# Reshaping a nanobody against a bacterial BMC domain protein

Our target is a bacterial BMC domain protein: MPLKTPMFKAPDLTIQPEAFAGLEVSGIPRGLVCLDALVKKAASRIVLANPVSPGKFLILIDGTVAEVEESLLEAERIAGDQLIDRFFLPFAHSQLEAGVFGLTNVKSDDSLGIVECATTCAGIRSCDAALKASEVQLLVIHLSAGIGGKCWYAFAGELYDVQASVLAATNAIDQGGKLLGSEIIPAPHPEFLESLGLG

Our starting nanobody, numbered sequentially along its chain, is: QVQLQESGGGLVEAGGSLRLSCLGSGLTFSLKAMGWFRQAPGKEREFVASINWSDGPTNYADSVKGRFTISRDNAKNTVYLQMSSLKPEDTAVYYCAGLPSSNTAVWGQGTQVTVSS

A model of the two together, with the target as the first chain:
Amino acid sequence: MPLKTPMFKAPDLTIQPEAFAGLEVSGIPRGLVCLDALVKKAASRIVLANPVSPGKFLILIDGTVAEVEESLLEAERIAGDQLIDRFFLPFAHSQLEAGVFGLTNVKSDDSLGIVECATTCAGIRSCDAALKASEVQLLVIHLSAGIGGKCWYAFAGELYDVQASVLAATNAIDQGGKLLGSEIIPAPHPEFLESLGLG
Amino acid sequence: QVQLQESGGGLVEAGGSLRLSCLGSGLTFSLKAMGWFRQAPGKEREFVASINWSDGPTNYADSVKGRFTISRDNAKNTVYLQMSSLKPEDTAVYYCAGLPSSNTAVWGQGTQVTVSS
Repeated sequence: MPLKTPMFKAPDLTIQPEAFAGLEVSGIPRGLVCLDALVKKAASRIVLANPVSPGKFLILIDGTVAEVEESLLEAERIAGDQLIDRFFLPFAHSQLEAGVFGLTNVKSDDSLGIVECATTCAGIRSCDAALKASEVQLLVIHLSAGIGGKCWYAFAGELYDVQASVLAATNAIDQGGKLLGSEIIPAPHPEFLESLGLG
Repeated sequence: QVQLQESGGGLVEAGGSLRLSCLGSGLTFSLKAMGWFRQAPGKEREFVASINWSDGPTNYADSVKGRFTISRDNAKNTVYLQMSSLKPEDTAVYYCAGLPSSNTAVWGQGTQVTVSS
């Protein structure tokens, strides 16, 4: 059962790191080499380092801008031709890491924006852009598990805020070409919200 | 299908003003919202402003609040960005974006704005 429950200890979310970054590697053995090289290169904190569907290796780190950038560059170099995607977010939105660990609080009756991405890195990168574009609240971000390595997330707010944030999210993904879809649900039905644990 | 065409870019001195226009065309859509984004050299494209198409609420990036005003003319399928008190850091290619009923964003080709000191 060595990596069956592969979550590293959840980070202390009261710490506000300067930067958040990650990469996805197609081979699990290469991903483990990347992880070792990354921690040897700089004092970045490991947020998550797991095999994920469909058999890729996901690494998330945070720390100072300099430490995170140095670690990420080293891991990218090692990943080489097995690098699927990466992100680097100096001054990431404060809701983002909490959402990754499922620690978000939500308002239940606001309009929803929903975005789906081909990679977890594209999802995290675009979610940050969405959260920064308007006053929306992140409800959920789902990284890869059970959905073939994709990512999706949902946020809530006033309809015009959700519209701005969907535009910003799609902008961030279009530069990377990983958008699978986006939708807006104005005034979602109470039974819909209840079934998702949002009501 | 929706097509967006920006116009009104150019060279302007710091402290000056410029008005960008974005004309939307297409026969079978209704826009829900429109917005402006910009990309400075060596940087990622960033959100500037958005407007809800039907009732007109707006959003602005903090860096442009109080200086830029987004507006729309529904009869002409046009959104505007009135830029005033321009600074050299506003130099960028400005892109129009639209959110049609399909919820799949559409983009214009961009118009260059250069603010000289």

Every structure and binding outcome here is a prediction from a modelled interface, not a measurement.

## The loops facing target Y160 and Q163

Round 1 makes two substitutions in the binder, A33→K in CDR1 and L99→F in CDR3, and predicted affinity decreases sharply. Beforehand, both residues rest against Q163 on a target helix, and L99 also reaches target L167. Afterwards, the nanobody cannot be placed reliably. Perhaps there is too little room for a long lysine or an aromatic ring, but we cannot separate the two. The starting design remains the running best.

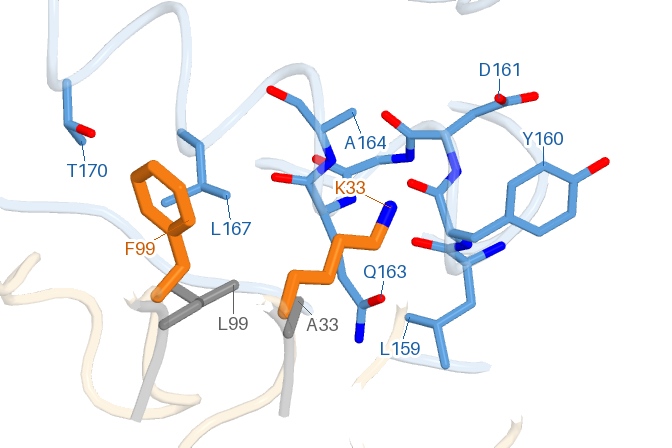
Binder L99→F and A33→K are laid onto the earlier pose near target Q163, A164 and L167, with old side chains gray, new ones orange and target residues blue. Here and below, any dashes link polar atoms that lie close in one sampled model; the discussion ignores those that don't recur across predictions.

Round 2 brings D55→S and P57→G in CDR2, with P100→L in CDR3. The modelled interface improves greatly. Binder positions 55 and 100 have no stable contact before or after. Where P57 lay against target Y160, glycine only grazes it, and binder N52 now settles against that tyrosine. A more flexible CDR2 may fit the ring better, although any of the substitutions could be responsible. We carry all three forward.

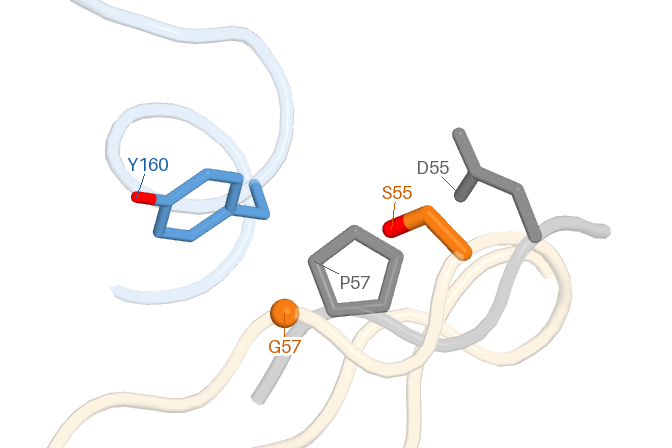
Binder P57→G and D55→S are shown with target Y160.

In round 3 we try L99→T alone, and predicted affinity is much lower. The leucine lay across target Q163 and L167; with threonine, no dependable binding arrangement emerges. Threonine is shorter, more polar and branched close to the backbone, so it probably cannot cover the same surface. We keep leucine.

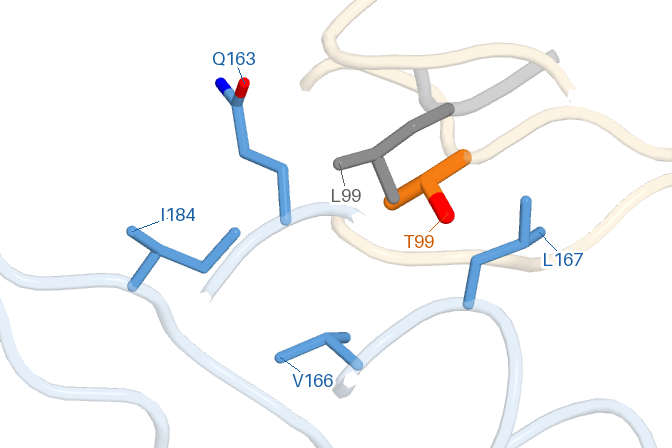
Binder L99→T appears with target Q163, V166, L167 and I184.

## CDR2 and the target strand beside CDR3

Round 4 pairs S50→G in CDR2 with N103→D in CDR3, a combination predicted to be very harmful. In the running best, binder S50 sits against target A164, while binder N103 makes a backbone hydrogen bond to target S182 and leans on E183 and I184. The variant has no trustworthy placement. Aspartate would put a negative charge beside the target's glutamate, and glycine would remove a small packing contact. Either could matter, and neither is kept.

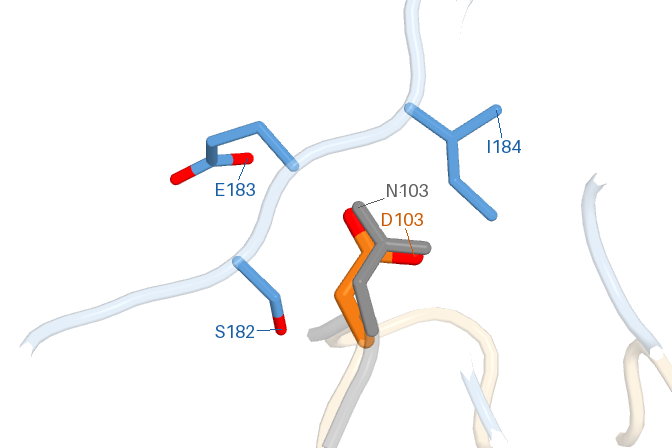
Binder N103→D is laid onto the earlier pose beside target S182, E183 and I184.

With N52→L, G57→P and N103→Q in round 5, the modelled interface deteriorates severely. The binding geometry becomes uncertain, so we reason from the old contacts. Leucine's side chain cannot make the hydrogen bond that binder N52 offers target Q163, and glutamine's extra carbon may spoil the fit along the target strand. Proline at 57 was compatible with binding in the starting model, so it seems an incomplete explanation. The running best stands.

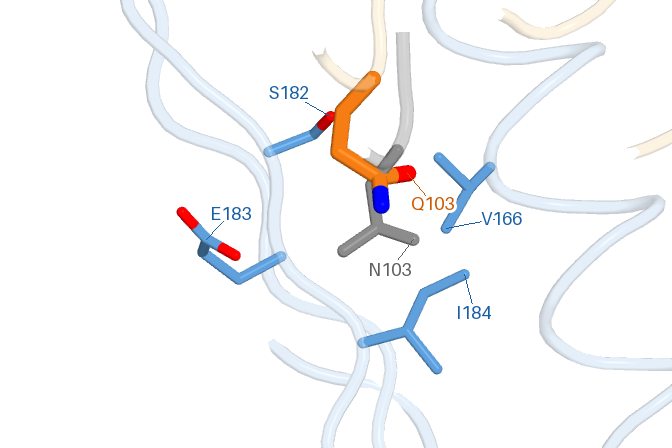
Binder N103→Q is drawn with target V166, S182, E183 and I184.

Round 6 combines G57→F in CDR2 and S102→I in CDR3. Predicted affinity decreases steeply. The original residues only brush the target, at Y160 and S182 respectively, and you might expect larger hydrophobic groups to build on those contacts. Instead, the model finds no convincing way to seat the binder. A light contact need not mean there is space to fill. We drop both substitutions.

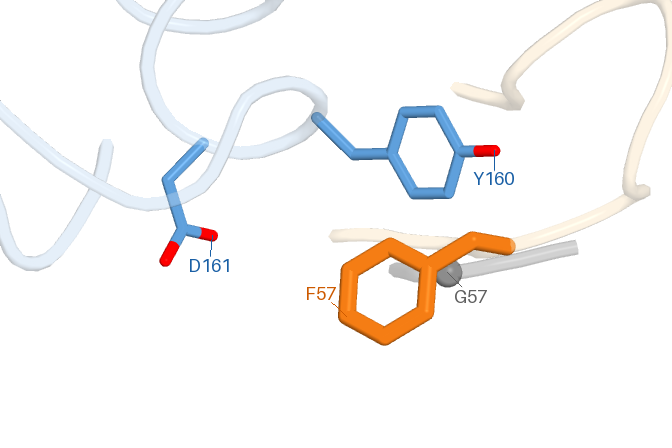
Binder G57→F is shown beside target Y160 and D161.

## CDR1 and the edges of the interface

Round 7 turns to CDR1 with T28→I and F29→S, and predicted affinity is higher. Neither position holds a lasting contact with the target in either design, so the contacts do not explain the gain. An effect on loop shape is possible. Both substitutions join the running best.

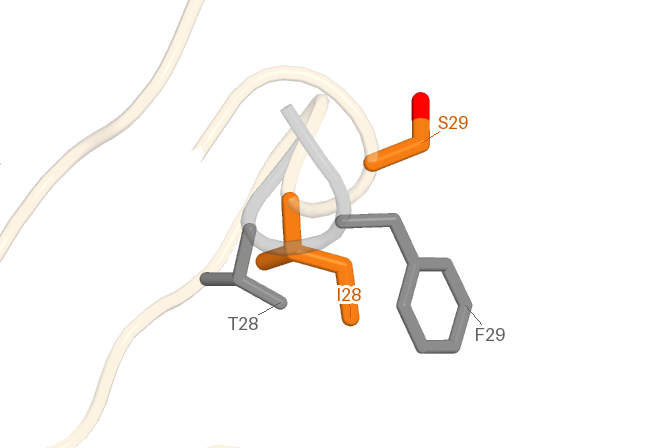
Binder T28→I and F29→S are shown, with no target residue near enough to draw.

Round 8 makes three CDR2 substitutions, S50→A, G57→S and N59→Y. The modelled interface deteriorates markedly. The tyrosine keeps the asparagine's packing with target S134, D161 and A164 and its hydrogen bond to D161, but loses the bond to the backbone of Y160. Binder position 50 exchanges its seat on target A164 for a glancing contact with L167, and position 57 leaves target Y160.

The effects spread. Binder A33 loses target Q163, binder F47 loses target A164, and binder R45 loses a hydrogen bond to target N171. A new salt bridge from binder E44 to target R125, and packing of binder S55 against target Y160, do not compensate. This suggests that the whole nanobody shifts, and we keep none of these changes.

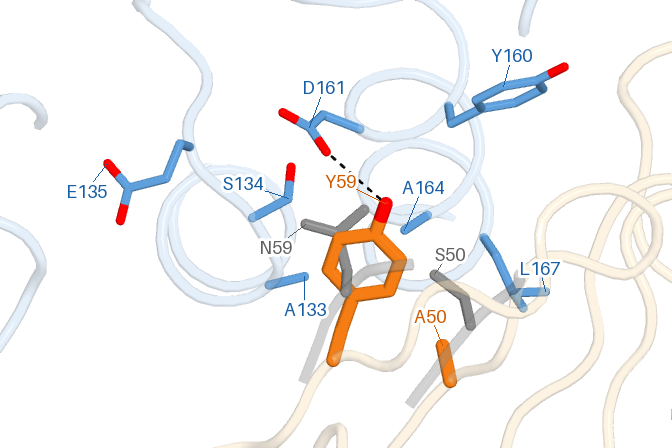
Binder N59→Y and S50→A appear with target residues including S134, Y160, D161, A164 and L167.

For round 9, take G57→A in CDR2 and A105→R in CDR3. Predicted affinity is far lower. Binder G57 had skimmed target Y160, and binder A105 had skimmed target L167 and T170; the variant's position is too uncertain to read contacts from. A long, charged arginine may crowd the helix, or alanine may restrict a backbone shape that glycine allows. The running best is unchanged.

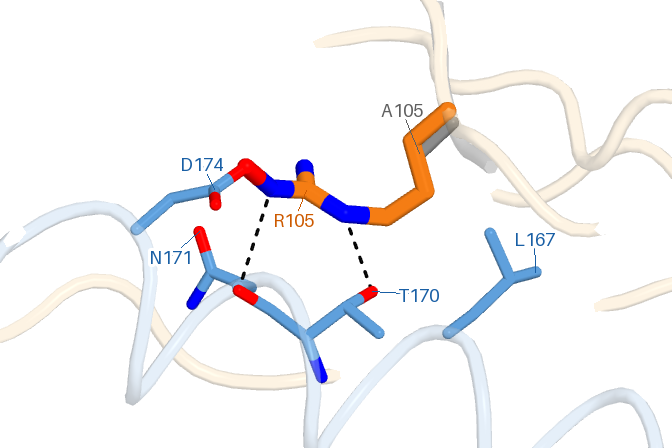
Binder A105→R is drawn with target L167, T170, N171 and D174.

## Along the helix from target Y160 to L167

Round 10 is a single CDR2 substitution, N52→S, and predicted affinity increases. Like asparagine, serine nestles against target Y160 and hydrogen bonds to Q163. Nearby, binder N59 loses its bond to the backbone of target Y160, so that bond appears dispensable and is unlikely to explain round 8 by itself. The smaller side chain may do the same job with less crowding, though no new contact accounts for the gain. Serine goes forward.

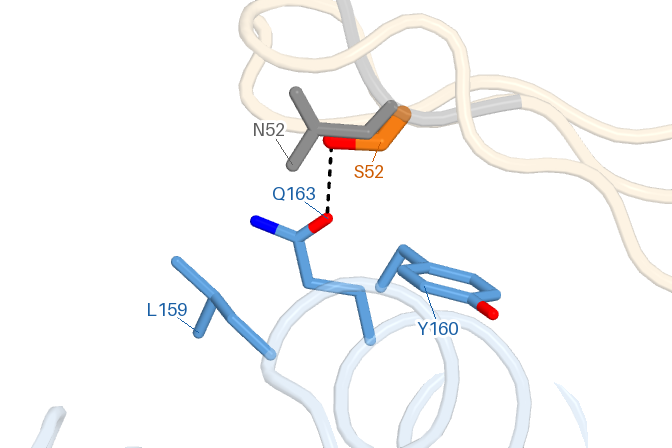
Binder N52→S is shown with target L159, Y160 and Q163.

Round 11 introduces I28→T, S52→H and T104→R, one in each CDR. Together they are predicted to be very harmful. Histidine lies against target Y160 and Q163 but lacks serine's hydrogen bond to Q163. Binder F47 also loses target A168, and binder S50 loses target A164, as though the larger ring were propping the surfaces apart. Binder positions 28 and 104 make no consistent contact either way, but could act indirectly. We discard the set.

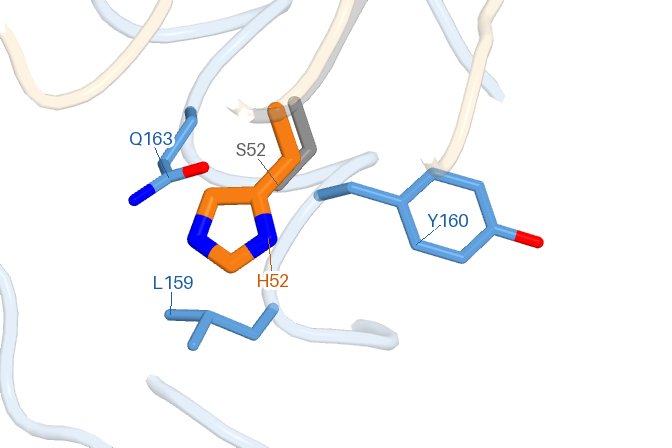
Binder S52→H appears beside target L159, Y160 and Q163.

In round 12, S52→H comes with K32→T in CDR1 and T58→Q in CDR2, and predicted affinity decreases by a wide margin. This time histidine keeps both the packing against target Y160 and the hydrogen bond to Q163. Binder positions 32 and 58 still only graze target Q163 and Y160, respectively. The contacts leave this loss unexplained. Histidine's bulk is a suspect common to both rounds, but it is never tested alone. We stay with the running best.

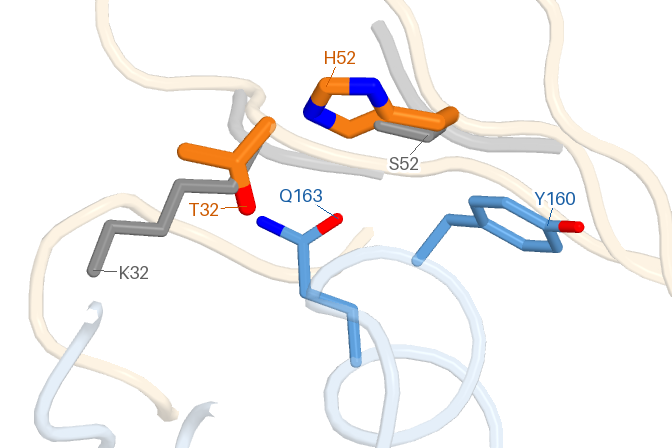
Binder S52→H and K32→T are drawn with target Y160 and Q163.

Round 13 tries L99→T on the current running best. The modelled interface deteriorates drastically. Leucine here rests on target Q163, and with threonine the binder again has no reliable placement. The substitutions adopted since round 3 have evidently not relieved the need for this side chain, so it stays.

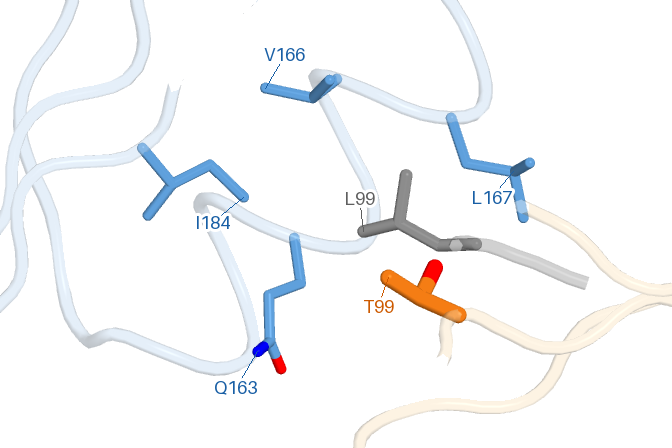
Binder L99→T is shown among target Q163, V166, L167 and I184.

Round 14 makes T58→M in CDR2, which is predicted to be harmless, with no clear benefit. Threonine and methionine both make only faint contact with target Y160. The longer, more hydrophobic side chain apparently finds nothing extra to hold, and the running best retains threonine.

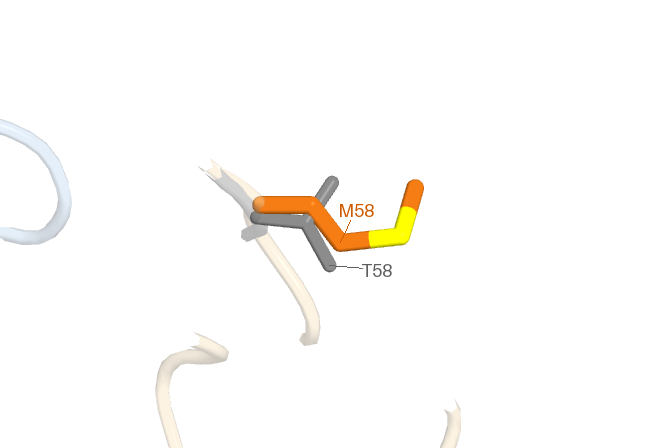
Binder T58→M is shown, with no target residue close enough to include.

In round 15 the substitution is L99→V in CDR3, and predicted affinity is much lower. Valine meets target L167 instead of Q163. Meanwhile, binder F47 loses target A164, and binder N103 loses its packing against target E183 and I184. Valine is nonpolar and shaped much like threonine, so polarity alone is unlikely to explain the earlier losses here. Leucine's reach and shape seem to matter, and we keep it.

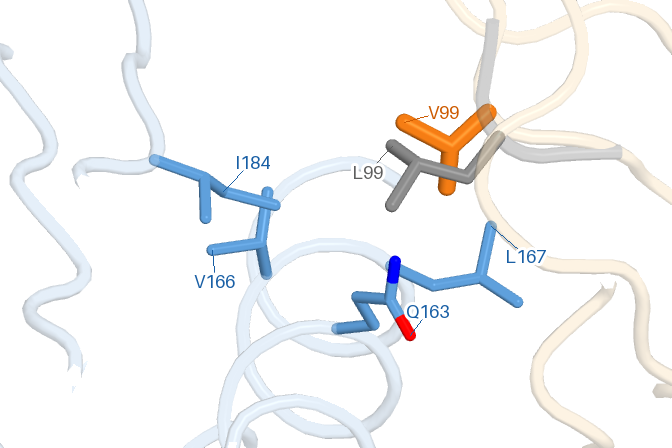
Binder L99→V appears with target Q163, V166, L167 and I184.

## The whole interface

The best design overall comes from round 10: QVQLQESGGGLVEAGGSLRLSCLGSGLISSLKAMGWFRQAPGKEREFVASISWSSGGTNYADSVKGRFTISRDNAKNTVYLQMSSLKPEDTAVYYCAGLLSSNTAVWGQGTQVTVSS

It carries T28→I, F29→S, N52→S, D55→S, P57→G and P100→L. Its interface is modelled with confidence, and its predicted affinity is far higher than that of the starting nanobody.

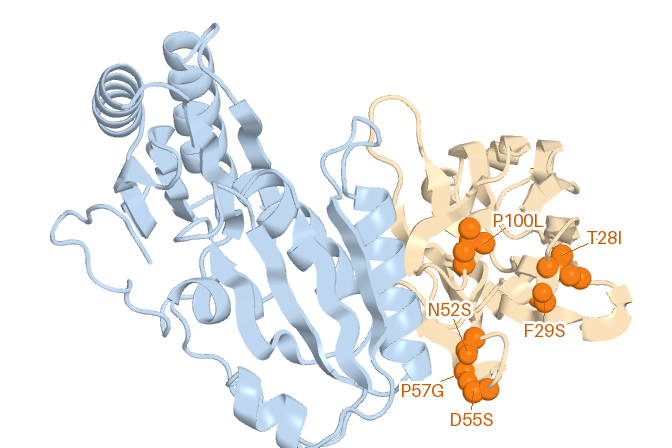
The whole final complex shows the target in pale blue and the binder in pale orange, with side chains that differ from the start as orange spheres.

So what does this target want? The predictions favor a close fit along its helix from Y160 to N171. The binder's framework supplies aromatic cover: F37 over target L167, A168 and N171, F47 over target A133, A164 and A168, and W107 against target N171, which also hydrogen bonds with binder R45. These positions are never varied, so their role is inferred from contacts.

In the binder's loops, the clearest preferences are leucine at 99, against target Q163, and a small hydrogen-bonding serine at 52, beside target Y160 and Q163. Small binder residues A33, S50 and A97 line the helix, binder N59 hydrogen bonds to target D161, and binder N103 holds the target strand from S182 to I184.

The predictions argue against short, beta-branched residues at binder position 99. More tentatively, because those substitutions come in groups, they disfavor bulk at 33, 52, 59 and 105, negative charge at 103, and replacing glycine at 57. They favor preserving the central hydrophobic contacts and keeping the side chains around them compact.